An arginine on one strand of the target, a DUF4440 domain-containing protein, offers a binder both a positive charge and a long stem to lean on. Beside it lie a loop bearing a phenylalanine and a helix of mixed polar and oily residues.

The target sequence is: MSQESPLFRKASAEVIDFHRFFEAWYDAATADDTDFSRCERAFGQAFHMIPPTGRIFGRAETIELIRANRASFHGDFTIEISDIRVSFETEDVIVLAYVEAQSRAGTYSRRQASALFTASSSAPNGVEWQHLHETWLQMPETRQVPKNQK

The starting binder, a 92-residue minibinder, is: SDFDELLDNADFSDEELQELIRQAFEELDRSVEDYKDSENAEKVELLKEAVVERPAEYIPDPDNIEDLSERQKKNLLRFAFKIIREIRSLPA

Folding the sequences together gives this model.
Amino acid sequence: MSQESPLFRKASAEVIDFHRFFEAWYDAATADDTDFSRCERAFGQAFHMIPPTGRIFGRAETIELIRANRASFHGDFTIEISDIRVSFETEDVIVLAYVEAQSRAGTYSRRQASALFTASSSAPNGVEWQHLHETWLQMPETRQVPKNQK
Amino acid sequence: SDFDELLDNADFSDEELQELIRQAFEELDRSVEDYKDSENAEKVELLKEAVVERPAEYIPDPDNIEDLSERQKKNLLRFAFKIIREIRSLPA
């Protein structure tokens, strides 16, 4: 029922679409064809995020870190989003929980995200990220098959 | 770039890759110091942070750079040198 709200549809699409932008921006093969202005339009003016390391990044720092990571991977960075659900919703505000699984140059990790969105007609999917908090579900770990499978 | 080709084509030992990473981190520390009074000081600190924090996305104990795979060491070095060049192009 609540998963069909207009705000839920916009925020869910934004979670998925932003992480597709992430993959494309970070990959040397696709970064040149990726419009960075999307990143700049996605975040509200008061945006902050807290990655699993616990550091707090404001909007400008987050955008600059994403810009700096342009083309820093070579076909070995992928993200899978799963388990999107509503934690809280009003007419104007939605909090989504989702799982972000990453593969980074042979390392696998999973983080639990909690993200707050508000409606914004100028944003890529009609919502702006206002806050993002992440915790480790699975800390980074090499995914190669162990040579001594004992 | 010439450095990317060097990394791809040369047979660096694991110890050589580790030493290059340590040298890149030292250069980033020098960049922060060289730019401390610059209008770009905050940007330089953030760019250094982007590089030195990358091992935390690869391994559980990011201080142990020897635990990075060869591919991850090369990825980190390519990124580090790209960022060092970017920093050094900024007004001091």

All structures and binding effects here are computed predictions, and none is a laboratory measurement. The binder meets the target, including that arginine, Arg104, mainly through its third and fourth helices. Each step edits the baseline, the best binder so far, and is judged against it.

Does the binder bind the target better with R54F+Y58F+K82M? Prediction: no, much worse. In the baseline, binder Arg54 hydrogen-bonds to target Asn69 and Ser72, binder Lys82 to the backbone of target Ala68, and binder Tyr58 lies against target Phe73, Arg104 and Ala105. The variant has no reliable placement. All the replacements lose polar groups, and those at 54 and 82 cannot remake the side-chain hydrogen bonds, a plausible cause.

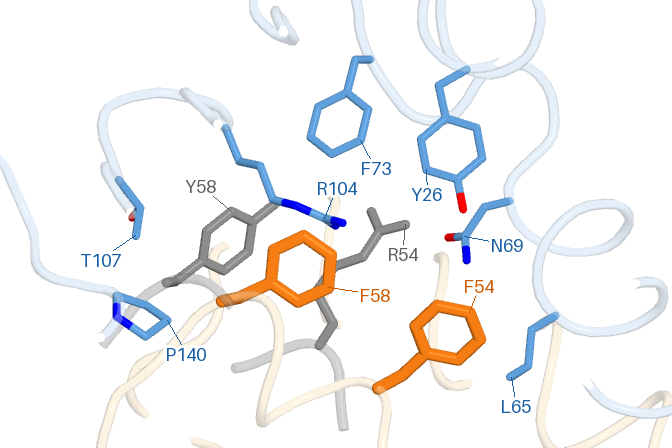
Y58F and R54F near target Asn69, Phe73 and Arg104, with old side chains gray, new ones orange and target residues blue. These views use one predicted model apiece and draw its polar contacts as dashes; the text counts only contacts that most of the models share.

After K43H+F79N+E86D, does the binder hold the target more or less avidly? Prediction: far less avidly. Binder Lys43 and Glu86 form salt bridges with target Glu64 and Arg67, respectively, while binder Phe79 covers target Ala68, Asn69 and Ser72. No convincing complex emerges. Shorter side chains may miss their charged partners, and asparagine lacks the ring's broad surface.

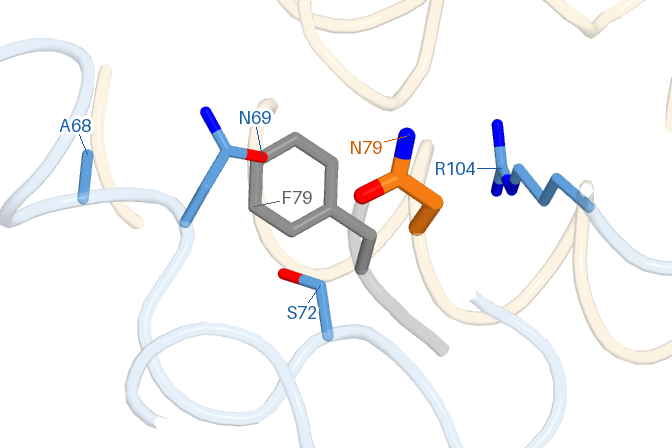
F79N beside target Ala68, Asn69 and Ser72.

What is the net effect on binding of E49L+Y58F+R71E? Prediction: a net gain. Binder Leu49 trades a salt bridge with target Arg55 for packing against Arg55, Phe57 and Glu61. Binder Phe58 keeps target Phe73 and Arg104 and rests on Thr107, without the earlier backbone hydrogen bond. Binder position 71 loses its faint touch on target Asp76. Added nonpolar contact may help, though no edit can be credited alone. All three enter the baseline.

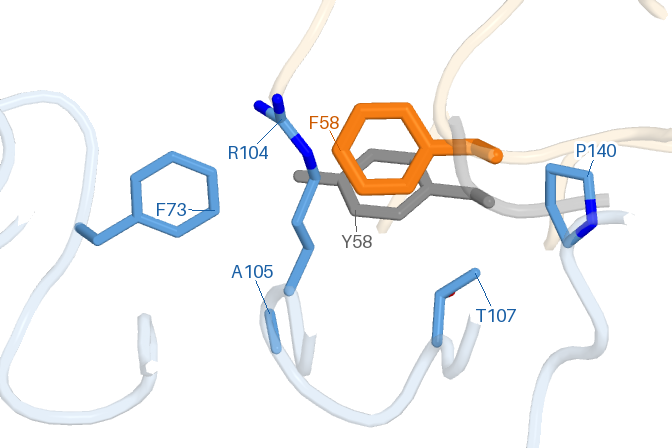
Y58F among target Phe73, Arg104, Ala105 and Thr107.

Does L47F+A50F+E86A disrupt the binder's association with the target? Prediction: yes, severely. Binder Leu47 only grazes target Glu64 and Arg67, and binder Ala50 sits against target Leu65. With no dependable model of the variant, one can only infer that the new rings crowd the target helix, or that Ala86 misses the salt bridge to target Arg67.

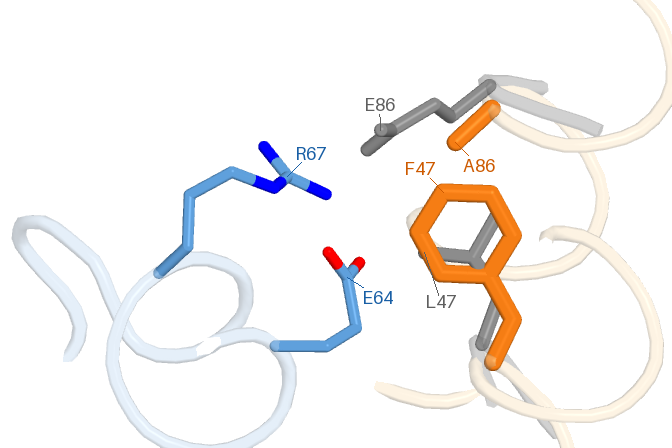
E86A and L47F, laid onto the baseline pose, near target Glu64 and Arg67.

Is the F58D+I59W+F79W variant a stronger binder? Prediction: no, a far weaker one, with no settled position on the target. Aspartate puts a charge where binder Phe58 meets target Phe73, Arg104 and Thr107. Tryptophans add bulk at binder loop position 59, by target Pro140, and at 79, over target Ala68 and Asn69. Lost ring packing or crowding could each be responsible.

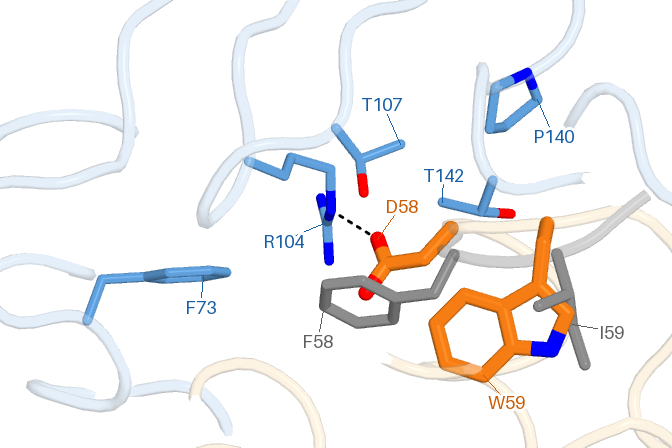
F58D and I59W near target Phe73, Arg104, Thr107 and Pro140.

Does E53L improve binding to the target? Prediction: yes. Binder Glu53 packs against target Phe57, and leucine only brushes that ring, so direct contact does not explain the gain. Removing a charge from an oily neighborhood may help. Elsewhere, binder Arg54 regains target Phe73 and binder Phe58 regains its backbone hydrogen bond to target Thr107, while binder Lys43 loses its salt bridge. Leu53 joins the baseline.

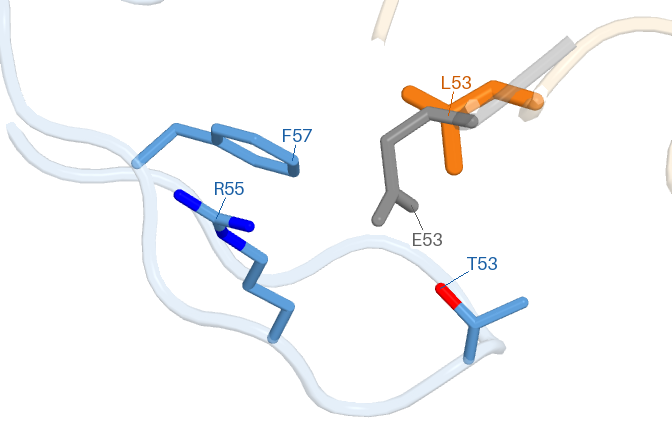
E53L beside target Thr53, Arg55 and Phe57.

Does the binder bind better with A50V+N75R+E86H? Prediction: no, much worse, and its placement becomes uncertain. Binder Asn75 hydrogen-bonds to the backbone of target Ser72 and touches Phe73, a close fit that long arginine may not reproduce. Valine enlarges binder position 50 against the target helix, and histidine removes the negative charge facing target Arg67.

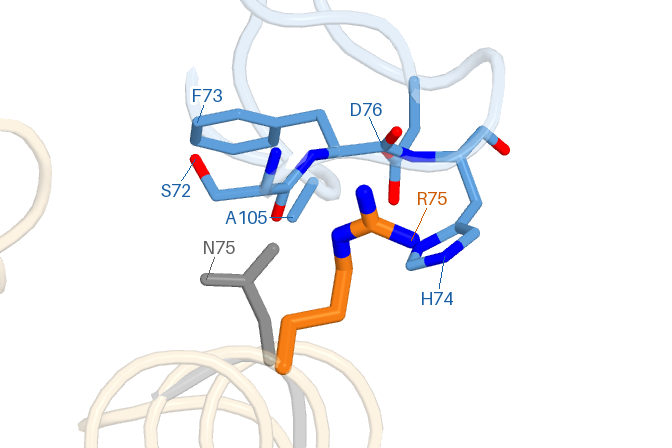
N75R, laid onto the baseline pose, near target Ser72, Phe73 and His74.

After L46K+R54A+N75M, is the target bound more or less avidly? Prediction: far less avidly. Binder Leu46 packs against target Glu61 and Glu64, so lysine might seem a good match, yet no credible complex forms. The accompanying edits remove the groups with which binder Arg54 and Asn75 hydrogen-bond to target Asn69 and Ser72, perhaps outweighing any attraction.

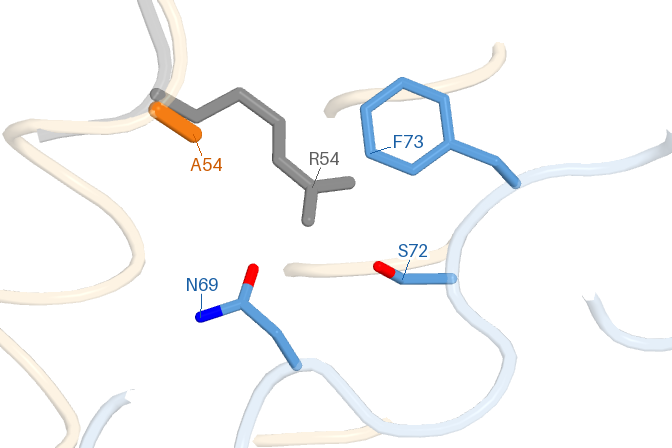
R54A, laid onto the baseline pose, facing target Asn69, Ser72 and Phe73.

What is the net effect of altering the baseline with E57D+I59Q+R78K? Prediction: a large net loss in binding. Binder Glu57 bridges target Arg104 and Arg111, whereas aspartate, one carbon shorter, reaches only Arg104. Binder Gln59 still skims target Pro140, and binder Lys78 loses a slight contact with target His74. Some packing on target Ala105 and Phe73 also goes. The shortened acid is a likely contributor, though not isolated.

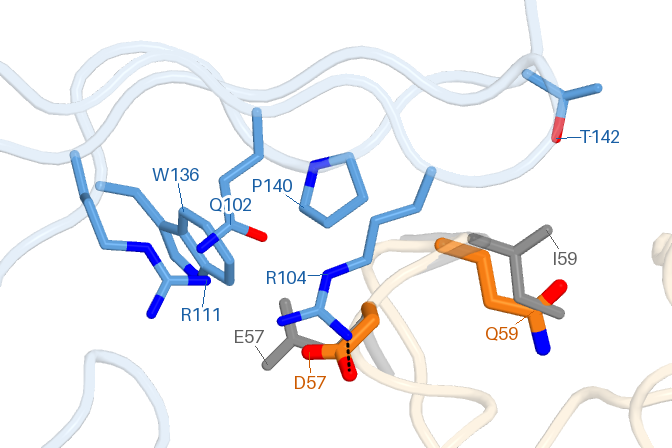
E57D and I59Q near target Arg104, Arg111 and Pro140.

Does A56Q+F58Y+E86L disrupt association? Prediction: yes, severely, leaving no trustworthy pose. Binder Ala56 lies just against target Trp136 and Pro140, where glutamine may not fit, and Leu86 cannot pair with target Arg67. Tyrosine at binder position 58 docks in the starting design, so it seems unlikely to be the whole cause.

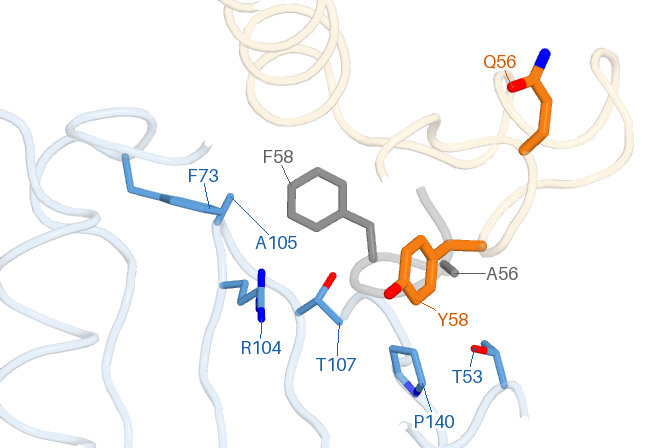
F58Y and A56Q, laid onto the baseline pose, near target Phe73, Arg104 and Pro140.

Is the A56E variant a stronger binder? Prediction: no, a far weaker one. This edit alone is enough to leave the docking unresolved. Although target arginines are nearby, the light contact of binder Ala56 with target Trp136 and Pro140 probably marks a tight space, unsuited to a longer, charged side chain.

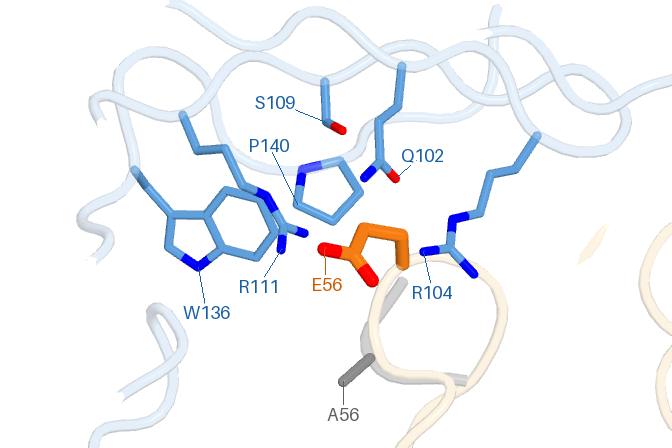
A56E, laid onto the baseline pose, among target Arg104, Arg111, Trp136 and Pro140.

Does S69N improve binding? Prediction: no, it makes binding much worse. Binder Ser69, in the loop before the fourth helix, just reaches target Ala105, and asparagine makes no lasting contact. The binder shifts, and its Glu71 and Gln72 stop packing on Ala105. Serine often caps the start of a helix, so the effect may come through the binder's own shape.

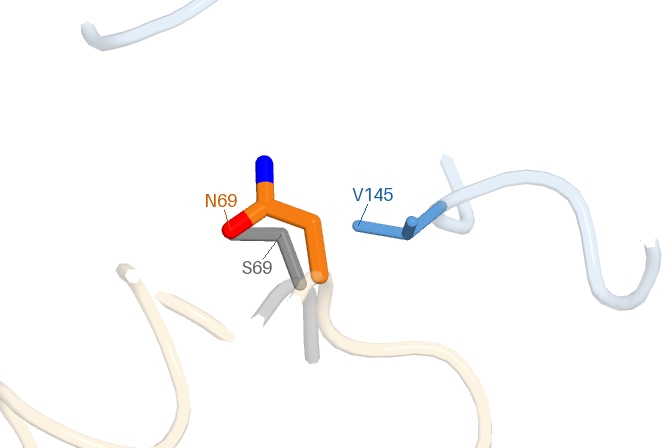
S69N near target Val145, with the old binder laid onto the new pose.

Does the binder bind better with A56V+E57D+K82E? Prediction: no, much worse, with no clear binding arrangement. Valine enlarges binder position 56, and aspartate again shortens the acid serving target Arg104 and Arg111. Binder Lys82 donates hydrogen bonds to the backbone of target Ala68 and Arg70, which glutamate cannot do. Any of these could contribute.

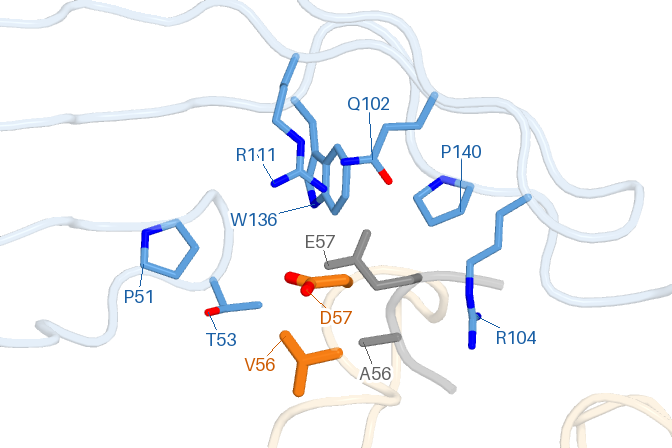
E57D and A56V near target Arg104, Arg111, Trp136 and Pro140.

After E57Y, does the binder hold on more or less avidly? Prediction: far less avidly. Binder Tyr57 hydrogen-bonds to target Tyr26 and packs against Tyr26, Phe73 and Arg104, but the salt bridges to Arg104 and Arg111 vanish. Binder Phe58 also loses target Ala105 and its bond to Thr107. New ring contacts apparently cannot replace a well-placed charge.

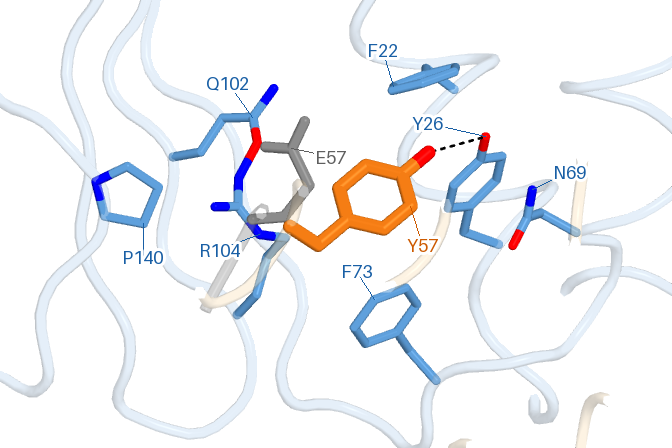
E57Y among target Tyr26, Phe73 and Arg104.

What is the net effect of E57L+F58Q+E71L? Prediction: a large net loss, with no reliable complex. Leucine removes the binder's charge opposite target Arg104 and Arg111, and glutamine removes the neighboring ring. Binder Leu71 would relieve a repulsion with target Asp76, but any benefit is seemingly overwhelmed.

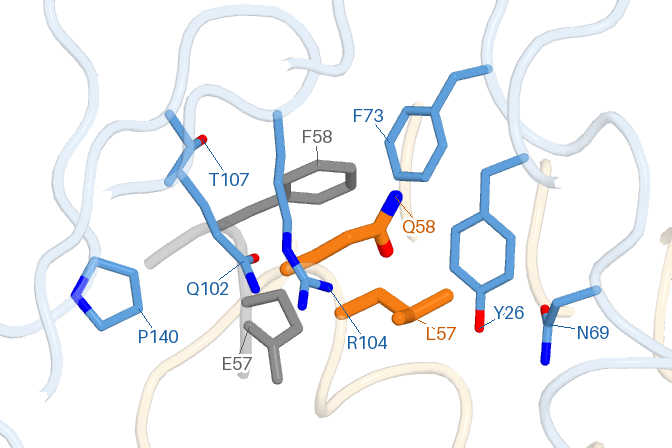
E57L and F58Q near target Phe73, Arg104 and Thr107.

Does F58I+F79Y+K82Q disrupt association? Prediction: yes, severely. These edits look mild, yet the binder finds no definite position. Branched isoleucine may fit against target Phe73 and Arg104 less well than a flat ring. Tyrosine adds a hydroxyl near target Ala68, Asn69 and Ser72, and glutamine offers the target backbone a shorter, uncharged donor. Their effects cannot be separated.

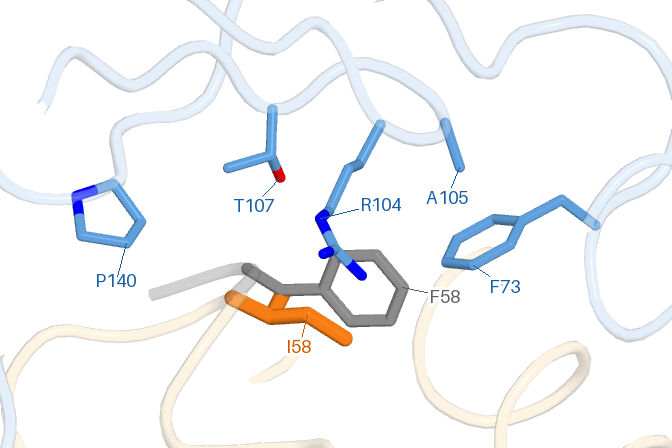
F58I among target Phe73, Arg104, Ala105 and Thr107.

Is the S31A+R54Q+F58Y variant a stronger binder? Prediction: no, a far weaker one. Binder position 31 stays clear of the target. Binder Gln54 keeps the hydrogen bond to target Asn69 but loses Ser72 and Phe73, while binder Tyr58 retains target Arg104 and Thr107 but loses Phe73 and Ala105. The weakened grip on the target's Ser72–Phe73 loop is a plausible explanation.

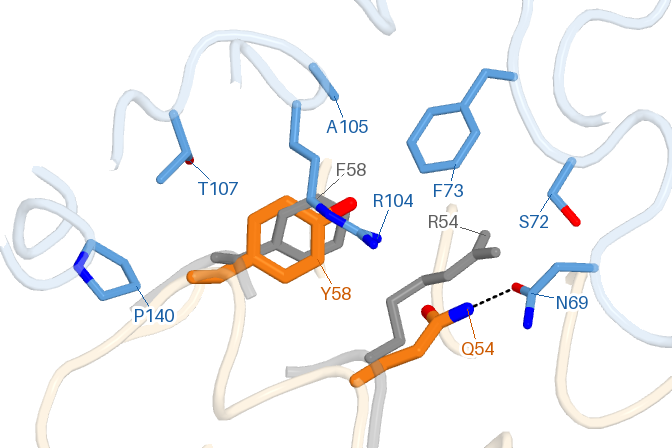
F58Y and R54Q near target Asn69, Ser72, Phe73 and Arg104.

Does D8Q+L49E+Q72A improve binding? Prediction: yes. Binder position 8 is away from the interface. Binder Glu49 restores the salt bridge to target Arg55 and packs on Phe57, where leucine has come to touch only lightly. Binder Ala72 gives up hydrogen bonds to target Ala105 and Thr107. Binder Phe58 leaves target Phe73 and packs on Thr107, binder Pro60 meets target Met139, and the repulsion between binder Glu71 and target Asp76 disappears. The restored bridge may contribute, but it is not tested alone. All three edits are kept.

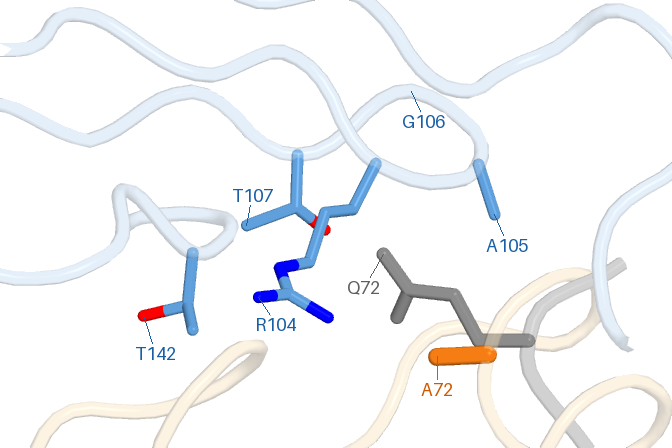
Q72A near target Arg104, Ala105 and Thr107.

That design is the best overall, predicted to bind far better than the start, with a confidently modelled interface. It carries D8Q+E53L+Y58F+R71E+Q72A, and position 49 is back to glutamate.

Its sequence is: SDFDELLQNADFSDEELQELIRQAFEELDRSVEDYKDSENAEKVELLKEAVVLRPAEFIPDPDNIEDLSEEAKKNLLRFAFKIIREIRSLPA

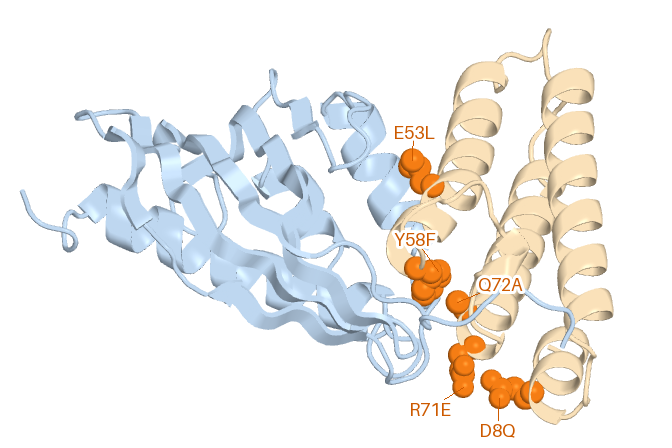
The final complex, with the target pale blue, the binder pale orange and side chains that differ from the start as orange spheres.

For this target, the predictions favor a glutamate at binder position 57, long enough to bridge target Arg104 and Arg111, next to a small Ala56, with Ser69 retained in the loop. They favor leucine over glutamate at 53, where it finally packs on target Phe57 and Leu65. These preferences rest on single edits.

Less directly, they favor binder Phe58 against target Arg104, Ala105 and Thr107, and binder Arg54 and Asn75 hydrogen-bonding around target Asn69 and Ser72. Along the target helix, binder Leu46 and Phe79 supply packing and Lys82 bonds to the backbone. Binder Glu49 and Glu86 pair with target Arg55 and Arg67, while the hydrogen bonds of binder Gln72 appear dispensable.

The predictions argue against shortening or neutralizing the acid at 57, enlarging 56, and, more tentatively, adding bulk at 50 or removing the ring at 58 and the hydrogen-bond donors at 54, 75 and 82.